# Reading a nanobody interface on holo-[acyl-carrier-protein] synthase

The starting design is a 116-residue nanobody that rests all three binding loops, CDR1 to CDR3, on a largely helical face of holo-[acyl-carrier-protein] synthase. Every structure and binding outcome here is a computed prediction, with no experiment behind it.

Target: MVIRGVGIDIVSMSRFEKVYAKHGQRFIAEFFAEEEQSMPLASLAARFAAKEAVKKALNTPSILFKNIVIGSPAREAKIVGQEIQGRVWVSISHEKDNAVAIAIWEAD

Starting design: QLQLVESGGGLVQAGGSMRLSCAASGTVFPYLVGWHRQAPGKQRELVAKIFIFYTDYDDSVKGRFTISRDNTKNTVYLQMNSLKVEDTAVYYCAAEDLFRPGRTYWGQGTQVTVSS

Predicted complex (target, then binder):
């Protein structure tokens, strides 16, 4: 197993909340899988950062956000509708208004 | 860094149609993407913008221009119909990151010339 890619991303939770306030559930449905959509808004913001980090780690910009499913607890990402070699690990941290996520793509 | 490249511009007769493309080096999906234009001697102005299913247009182009996106191609389009001489301008696409402070990415522009 070797590291094939790494991604990092940061999201402002207050800006994420502003986008949700303006666009409502249509915004959530566009970026999150159905099983993710009931999570608290702060958890969704952190997972949004994680999904972007995953796209960077895989270097695959065509993958839709809602097809990247972050588990609970947030430790691993699964890609729906596409077979990915290996595994994609995620870690989330936050302080004040920012959520930071790292993604590590590991494969043989 | 998101890179944007406009294409599809050129010369067209009044009443004609043209489709502009804005190709991105990464996903445009999480950005507010806009088409702006700048005519000679005038300030750059927003023409159309898109985020998710939300679209908005300047009054001067409503009913004639349509903005759309294809997330699998990382491309935003501007379909321009019933073109007028006053639509002549350099057209720029721009992507604004709504989730992080203060970064707008701009393309280099594509010339649209409408002849009568």
């Amino acid at each position: 197993m070797v590291i094939r890619g790494v991604g990092i991303d940061i999201v402002s939770m207050s800006r994420f909340e502003k986008v949700y306030a303006k666009h409502g559930q249509r915004f959530i449905a566009e970026f999150f899988a159905e099983e993710e959509q009931s999570m608290p808004l702060a958890s969704l913001a952190a997972r949004f950062a994680a999904k972007e980090a995953v796209k960077k780690a895989l270097n695959t910009p065509s993958i839709l956000f809602k097809n990247i499913v972050i588990g609970s607890p947030a430790r691993e990402a699964k890609i729906v509708g596409q077979e990915i070699q290996g595994r994609v690990w995620v870690s989330i941290s936050h302080e004040k208004d920012n959520a930071v996520a790292i993604a590590i793509w590991e494969a043989d | 860094q998101l890179q944007l490249v406009e294409s599809g511009g050129g010369l067209v007769q009044a009443g004609g149609s043209m489709r502009l493309s804005c190709a991105a080096s990464g996903t445009v999906f999480p950005y507010l993407v806009g088409w702006h234009r700048q005519a000679p001697g005038k300030q750059r102005e927003l023409v159309a913008k898109i985020f998710i299913f939300y679209t908005d247009y300047d009054d001067s182009v409503k009913g004639r221009f349509t903005i759309s996106r294809d997330n699998t191609k990382n491309t935003v389009y501007l379909q321009m119909n019933s073109l007028k001489v006053e639509d002549t301008a350099v057209y720029y696409c721009a992507a604004e990151d709504l989730f992080r402070p203060g970064r707008t990415y701009w393309g280099q522009g594509t010339q649209v010339t409408v002849s009568s």

Numbering runs sequentially along each chain and follows no antibody scheme. CDR1 lies against the target's Phe31, Lys55 and Phe65. CDR2 covers target residues Val19, His23, Phe27, Glu30 and Phe31, while the binder's framework Arg69 forms a salt bridge with that glutamate. CDR3 spans a hydrophobic patch and the target strand running from Asp9 to Ser12.

Each mutant makes one edit to the binder and is compared with the parent sequence, meaning the best design so far.

## CDR3 and the aromatic patch

Problem: CDR3's Arg100 forms a salt bridge with target Asp9 and lies against Ile10, hydrogen bonding to its backbone. Would ordering p.Arg100Leu give me a better binder than I have now?

Solution: No, the prediction is a worse binder, with no reliable placement on the target. Leucine is shorter and has no polar group, so it may offer too little to replace what arginine does along this strand.

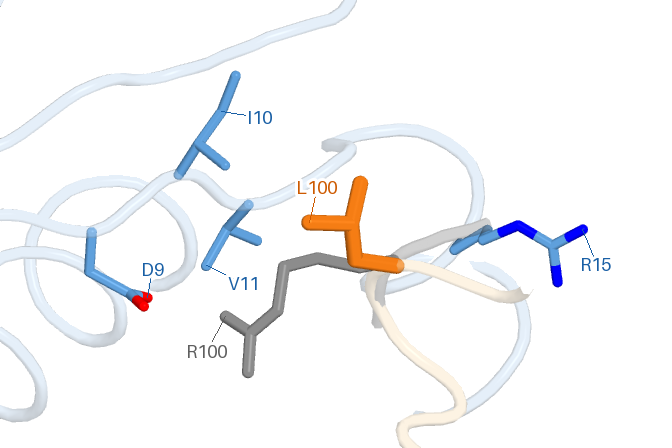
The p.Arg100Leu edit, with the old side chain gray, the new one orange, and target Asp9, Ile10, Val11 and Arg15 blue. Throughout, dashed lines are the polar contacts of just the one model drawn; the text counts only contacts that most of the models share.

Problem: Next door, Phe99 nestles among target Phe16, Val19, Phe27 and Phe48, and its backbone hydrogen bonds to that of target Ser12. Does p.Phe99Asn affect binding?

Solution: It seems to: predicted binding weakens, and the pose becomes uncertain. Asparagine could still make the backbone bond, so the likelier loss is the ring's fit into oily surroundings.

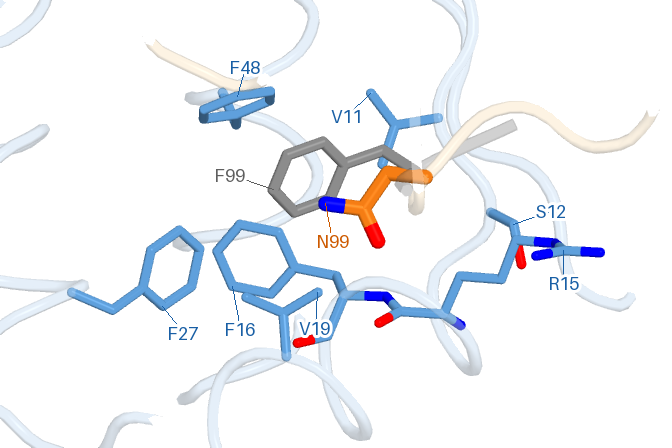
The p.Phe99Asn mutant laid onto the earlier pose, with target Ser12, Phe16, Val19, Phe27 and Phe48.

Problem: In CDR2, Ile52 presses against target Phe27, Glu30 and Phe31. Does p.Ile52Asn leave binding better or worse than in the parent sequence?

Solution: Worse, as modelled, and no dependable pose emerges. Asparagine is similar in size, but its amide probably gains little from leaving water to sit against aromatic rings.

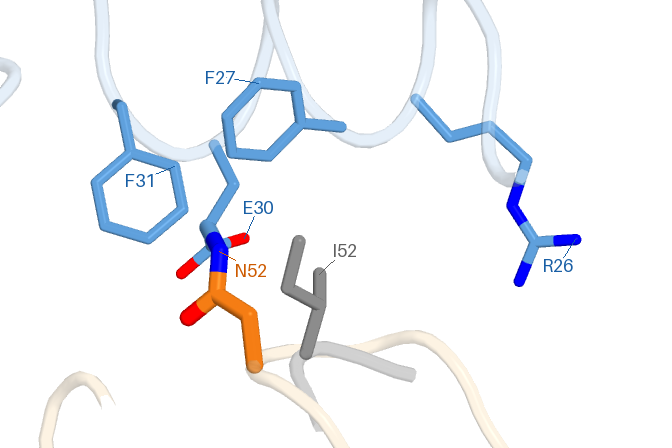
The p.Ile52Asn edit beside target Arg26, Phe27, Glu30 and Phe31.

## CDR1 near the target's Lys55 and Pro61

Problem: The binder's Gly26 only grazes Pro61, in a target loop. Is the p.Gly26His mutant a stronger binder?

Solution: No, it is predicted to bind about as well. Histidine finds no lasting partner on the target, suggesting that this position lies at the rim. Glycine stays.

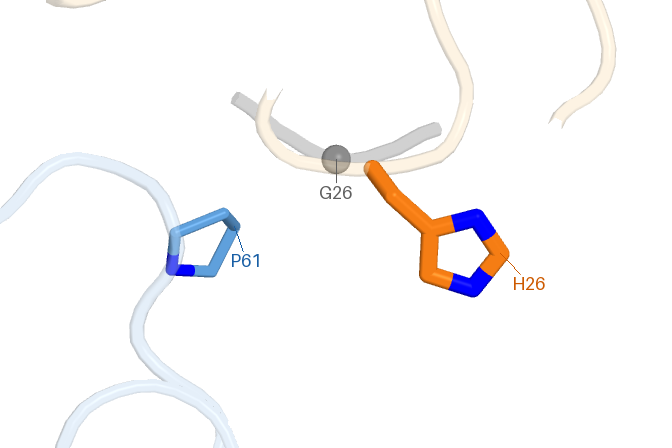
The p.Gly26His edit and target Pro61.

Problem: The binder's Thr27 leans on target Lys55. Would p.Thr27Lys be expected to raise or lower binding?

Solution: Lower it, most likely. The predicted complex is too uncertain to supply new contacts, but a long, positive side chain beside another lysine could bring both crowding and repulsion.

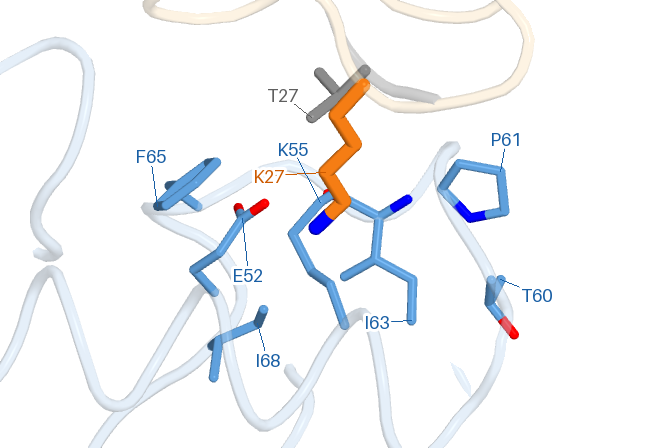
The p.Thr27Lys mutant laid onto the earlier pose, near target Glu52, Lys55, Pro61 and Phe65.

## CDR2 around the target's His23

Problem: The binder's Tyr54 rests against His23, on a target helix. Is p.Tyr54Asp a good idea or a bad idea for binding?

Solution: Good idea: predicted affinity rises, and Asp54 joins the parent sequence. It keeps the contact with the histidine and adds a hydrogen bond. That bond may help, though simply replacing a bulky ring with a small polar group could also explain the gain.

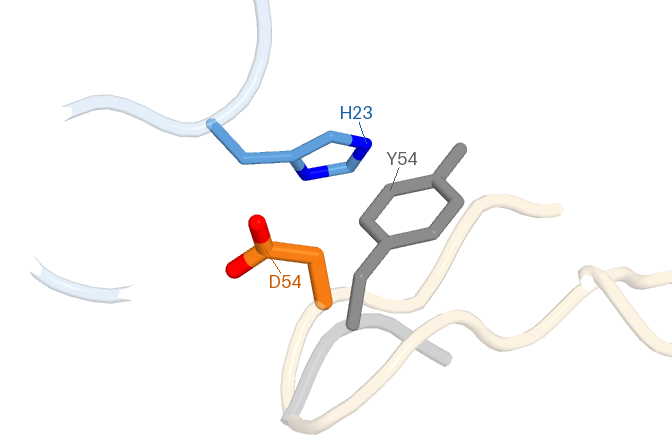
The p.Tyr54Asp edit and target His23.

Problem: The binder's Ile52 still meets target Phe27, Glu30 and Phe31. Would ordering p.Ile52Leu give me a better binder?

Solution: No, the prediction is an equivalent binder, so isoleucine stays. Leucine holds on to the phenylalanines and trades Glu30 for target His23. Elsewhere, binder Asp54 swaps its His23 hydrogen bond for a salt bridge to target Lys22, binder Thr27 gains a hydrogen bond to target Lys55, and binder Leu98 leaves target Val19. A similarly sized hydrophobic residue apparently serves just as well.

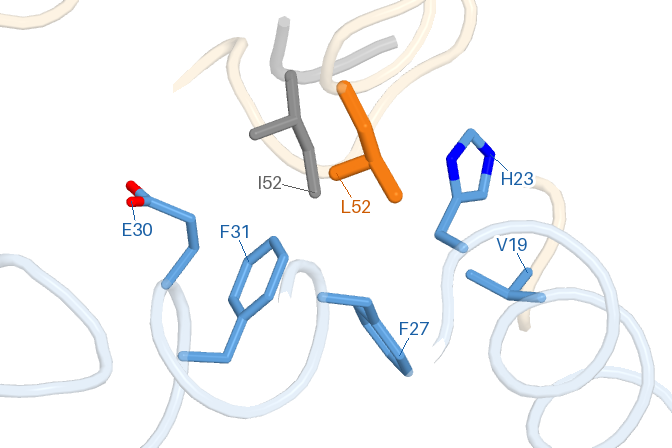
The p.Ile52Leu edit among target Val19, His23, Phe27, Glu30 and Phe31.

Problem: CDR2's Phe51 sits against target Val19, His23 and Phe27. Does p.Phe51Tyr affect binding?

Solution: It seems to: modelled binding weakens. Tyrosine only brushes Val19 and His23, and the loop's contacts shift. Binder Ile52 leaves target Glu30 and Phe31 for His23, binder Phe53 picks up target His23 and Phe27, and binder Asp54 loses its hydrogen bond. The added hydroxyl may be hard to accommodate without disturbing these neighbours.

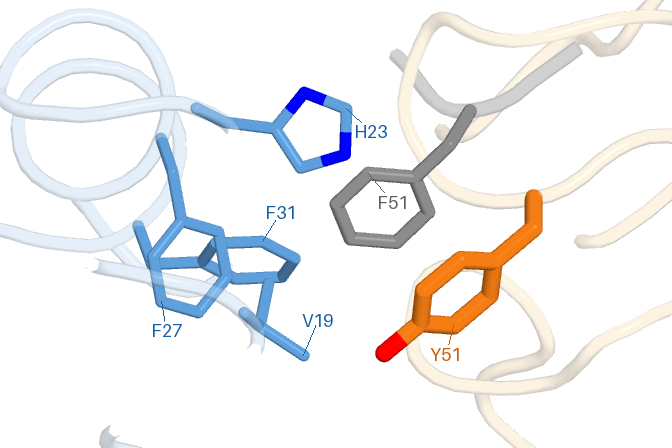
The p.Phe51Tyr edit with target Val19, His23, Phe27 and Phe31.

## CDR3 among the target's phenylalanines

Problem: The binder's Phe99 occupies the patch formed by target Phe16, Val19, Phe27 and Phe48. Does p.Phe99Lys leave binding better or worse?

Solution: Far worse, by prediction, with no trustworthy pose. Lysine has a hydrocarbon stem, but burying its charged tip among nonpolar residues is probably costly.

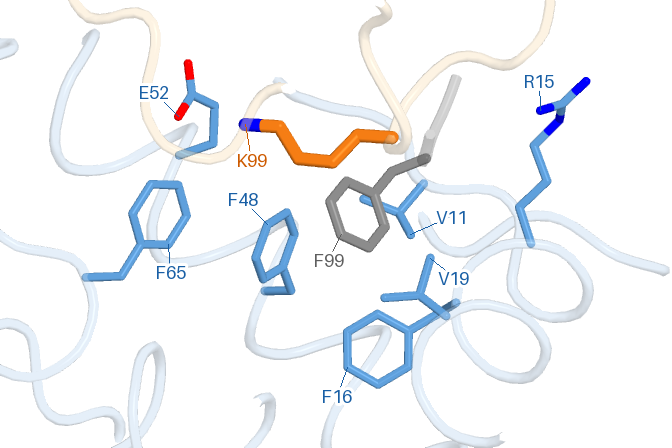
The p.Phe99Lys mutant laid onto the earlier pose, with target Phe16, Val19, Phe48 and Glu52.

Problem: With Asp54 in the parent sequence, Phe99 retains that same patch and its backbone bond to target Ser12. Is the p.Phe99Asn mutant a stronger binder in this background?

Solution: No, it is predicted to be far weaker, and its placement is again unresolved. Asparagine falls short in both backgrounds, which suggests that the CDR2 edit cannot make up for losing this ring.

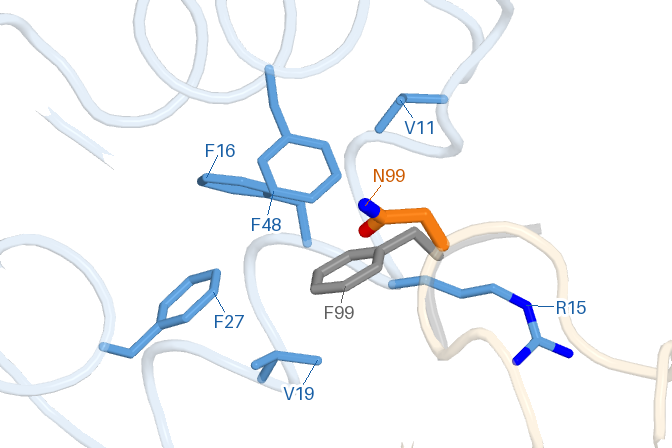
The p.Phe99Asn mutant overlaid on the earlier pose, near target Val11, Arg15, Phe16, Val19, Phe27 and Phe48.

## Beside the target's arginines

Problem: CDR2's Phe53 lies along target Arg26. Relative to the parent sequence, would p.Phe53Lys be expected to raise or lower binding?

Solution: Neither; predicted binding is about unchanged, and phenylalanine stays. Lysine keeps the Arg26 contact, which binder Ile52 now shares. In CDR3, Phe99 loses its backbone bond to target Ser12, and Arg100 stops resting on target Ile10. Position 53 may be exposed enough for lysine to hold its charge out in water.

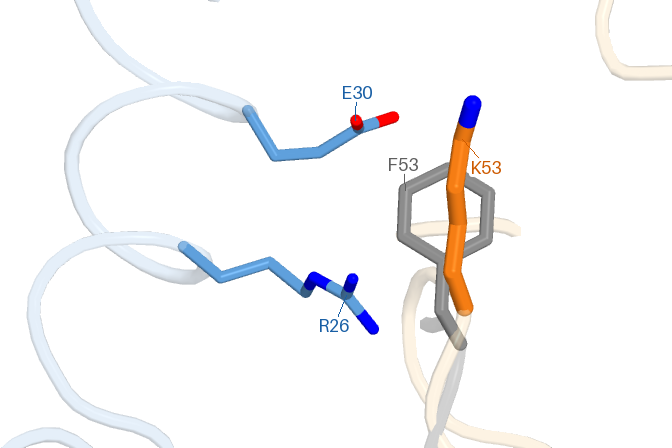
The p.Phe53Lys edit beside target Arg26 and Glu30.

Problem: CDR3's Pro101 sits against target Arg15. How about p.Pro101Asn: good idea or bad idea?

Solution: Good idea: computed affinity rises, and Asn101 is carried forward. It makes only glancing contact with Arg15, so local packing doesn't explain the result. Over in CDR1, Thr27 now nestles against target Lys55 and hydrogen bonds to it and to the backbone of target Pro61. Perhaps removing proline's backbone constraint lets the nanobody settle differently.

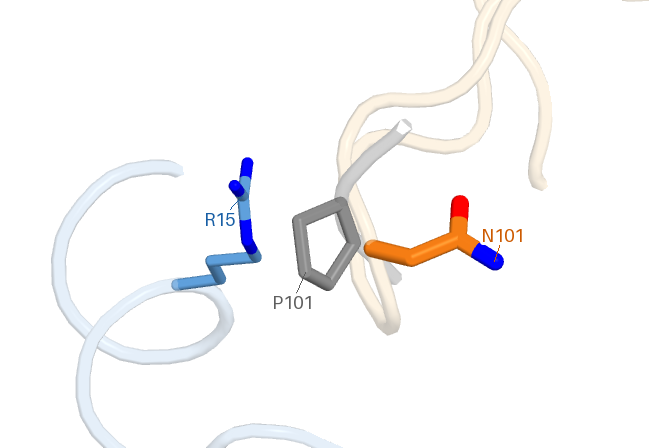
The p.Pro101Asn edit and target Arg15.

## The helical surface from His23 to Phe31

Problem: CDR1's Phe29 contacts target Glu30 and Phe31. Would ordering p.Phe29Ala give me a better binder than I have now?

Solution: Yes, the prediction is a far better binder, and Ala29 enters the parent sequence. Alanine still touches Phe31, and the binder's framework Thr72 reaches target Leu64. Some contacts go: binder Thr27 loses its bond to target Pro61, binder Pro30 leaves target Phe31, and binder Phe53 leaves target Glu30. A plausible reading is that the large ring obstructs a better overall fit. Touching the target doesn't guarantee that a side chain helps.

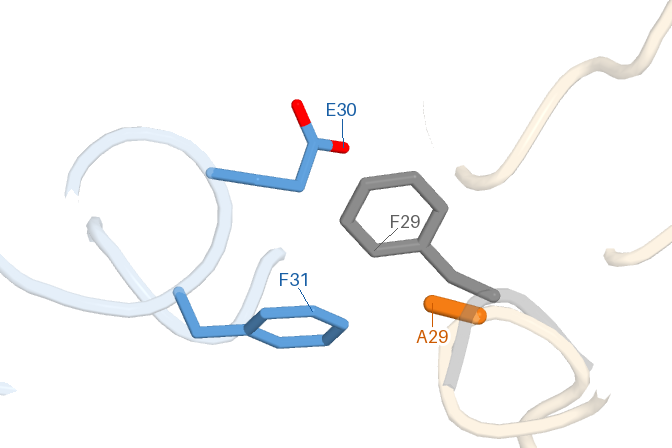
The p.Phe29Ala edit with target Glu30 and Phe31.

Problem: CDR2's Ile52 now fits against target His23, Phe27, Glu30 and Phe31. Does p.Ile52Phe affect binding?

Solution: It seems to: predicted binding weakens. The ring reaches target Arg26 but gives up Phe31, while binder Phe51 gains contact with target Phe27. Taken with the asparagine and leucine mutants, this suggests a site suited to a hydrophobic side chain of moderate size.

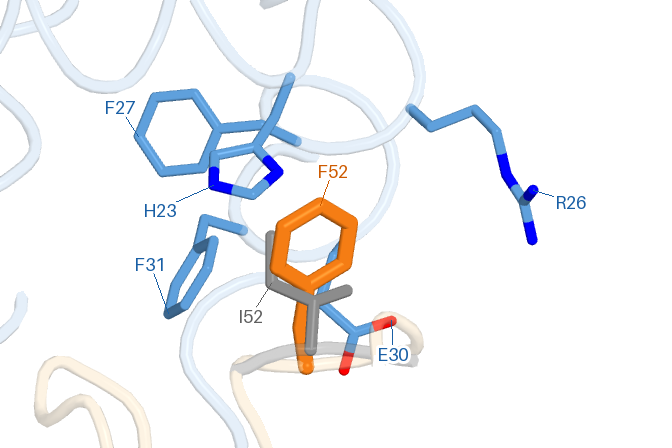
The p.Ile52Phe edit among target His23, Arg26, Phe27, Glu30 and Phe31.

Problem: The binder's Asp54 touches target His23 and hydrogen bonds to it. Does p.Asp54Ser leave binding better or worse?

Solution: Neither; modelled binding looks about equal, and aspartate stays. Serine only skims the histidine, so neither the charge nor the hydrogen bond seems essential. Aspartate's advantage over tyrosine may owe more to its smaller size.

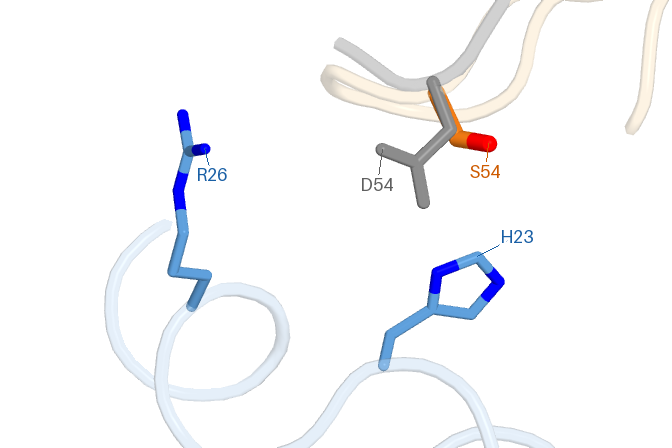
The p.Asp54Ser edit beside target His23 and Arg26.

## Around the target's Lys55 and Lys56

Problem: CDR1's Thr27 hydrogen bonds to target Lys55 and lies against both it and target Phe65. Would p.Thr27Val be expected to raise or lower binding?

Solution: Lower it, according to the prediction. Valine touches target Lys55, Pro61 and Phe65, and binder Arg100 gains a salt bridge to target Glu52, but the Lys55 hydrogen bond is gone. Valine is nearly threonine's shape, with a methyl in place of the hydroxyl, so that hydroxyl probably matters.

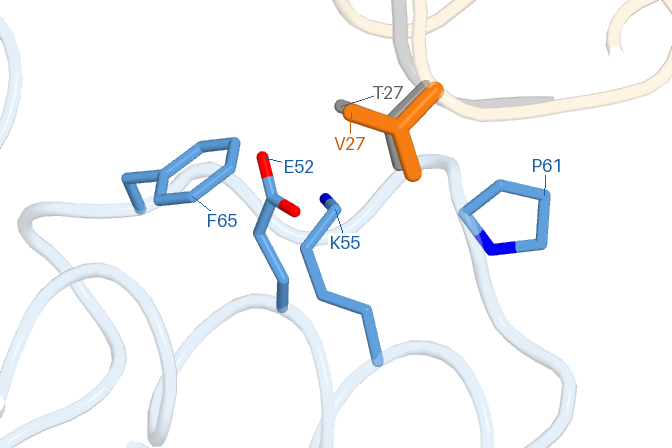
The p.Thr27Val edit with target Glu52, Lys55, Pro61 and Phe65.

Problem: CDR3's Arg100 pairs with target Asp9, rests on Ile10 and makes a backbone hydrogen bond to Arg15, while sitting near the target's positive Lys56. Is the p.Arg100Trp mutant a stronger binder?

Solution: No, it is expected to bind about as well, so arginine stays. Tryptophan keeps the Ile10 contact and the Arg15 bond. Its broad ring and relief from charge repulsion may offset the lost salt bridge. Leucine may be too small to do likewise, although that comparison involves a different parent sequence.

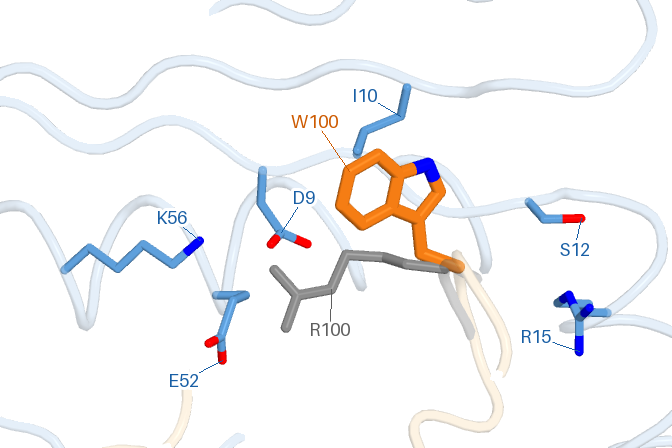
The p.Arg100Trp edit with target Asp9, Ile10, Ser12, Arg15, Glu52 and Lys56.

## The whole interface

The best design of the series is p.Phe29Ala + p.Tyr54Asp + p.Pro101Asn. It is predicted to bind far better than the start, and its interface is modelled with confidence.

Final design: QLQLVESGGGLVQAGGSMRLSCAASGTVAPYLVGWHRQAPGKQRELVAKIFIFDTDYDDSVKGRFTISRDNTKNTVYLQMNSLKVEDTAVYYCAAEDLFRNGRTYWGQGTQVTVSS

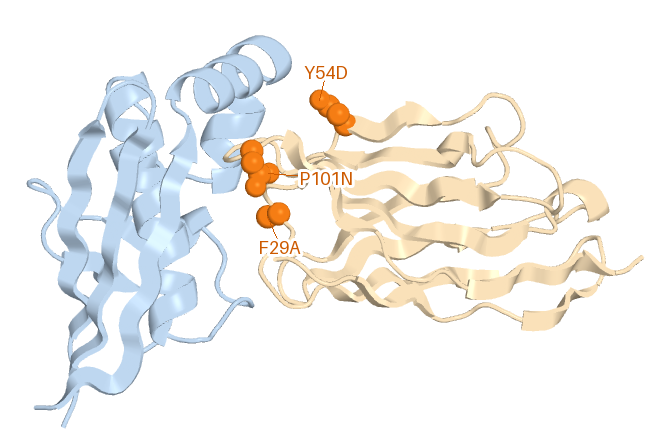
The final complex, with the target pale blue, the binder pale orange and the side chains that differ from the start as orange spheres.

So what does this target want? The predictions favor a hydrophobic core built from binder positions 99, 51 and 52. Phe99 fills the patch formed by target Phe16, Val19, Phe27 and Phe48, and polar or charged replacements bring the largest predicted losses. Position 51 prefers phenylalanine to tyrosine. Position 52 takes isoleucine or leucine, while both an amide and an aromatic ring fare worse.

Around that core, the predictions favor threonine at binder position 27, offering a hydroxyl to target Lys55, over either lysine or valine. Position 100 seems to need a large side chain against the target strand, with arginine and tryptophan both serving and leucine best avoided. Positions 26 and 53 tolerate the replacements tried.

Elsewhere on the binder, the predictions favor less bulk and less constraint: alanine in place of phenylalanine at 29, a small polar residue in place of tyrosine at 54, and asparagine in place of proline at 101.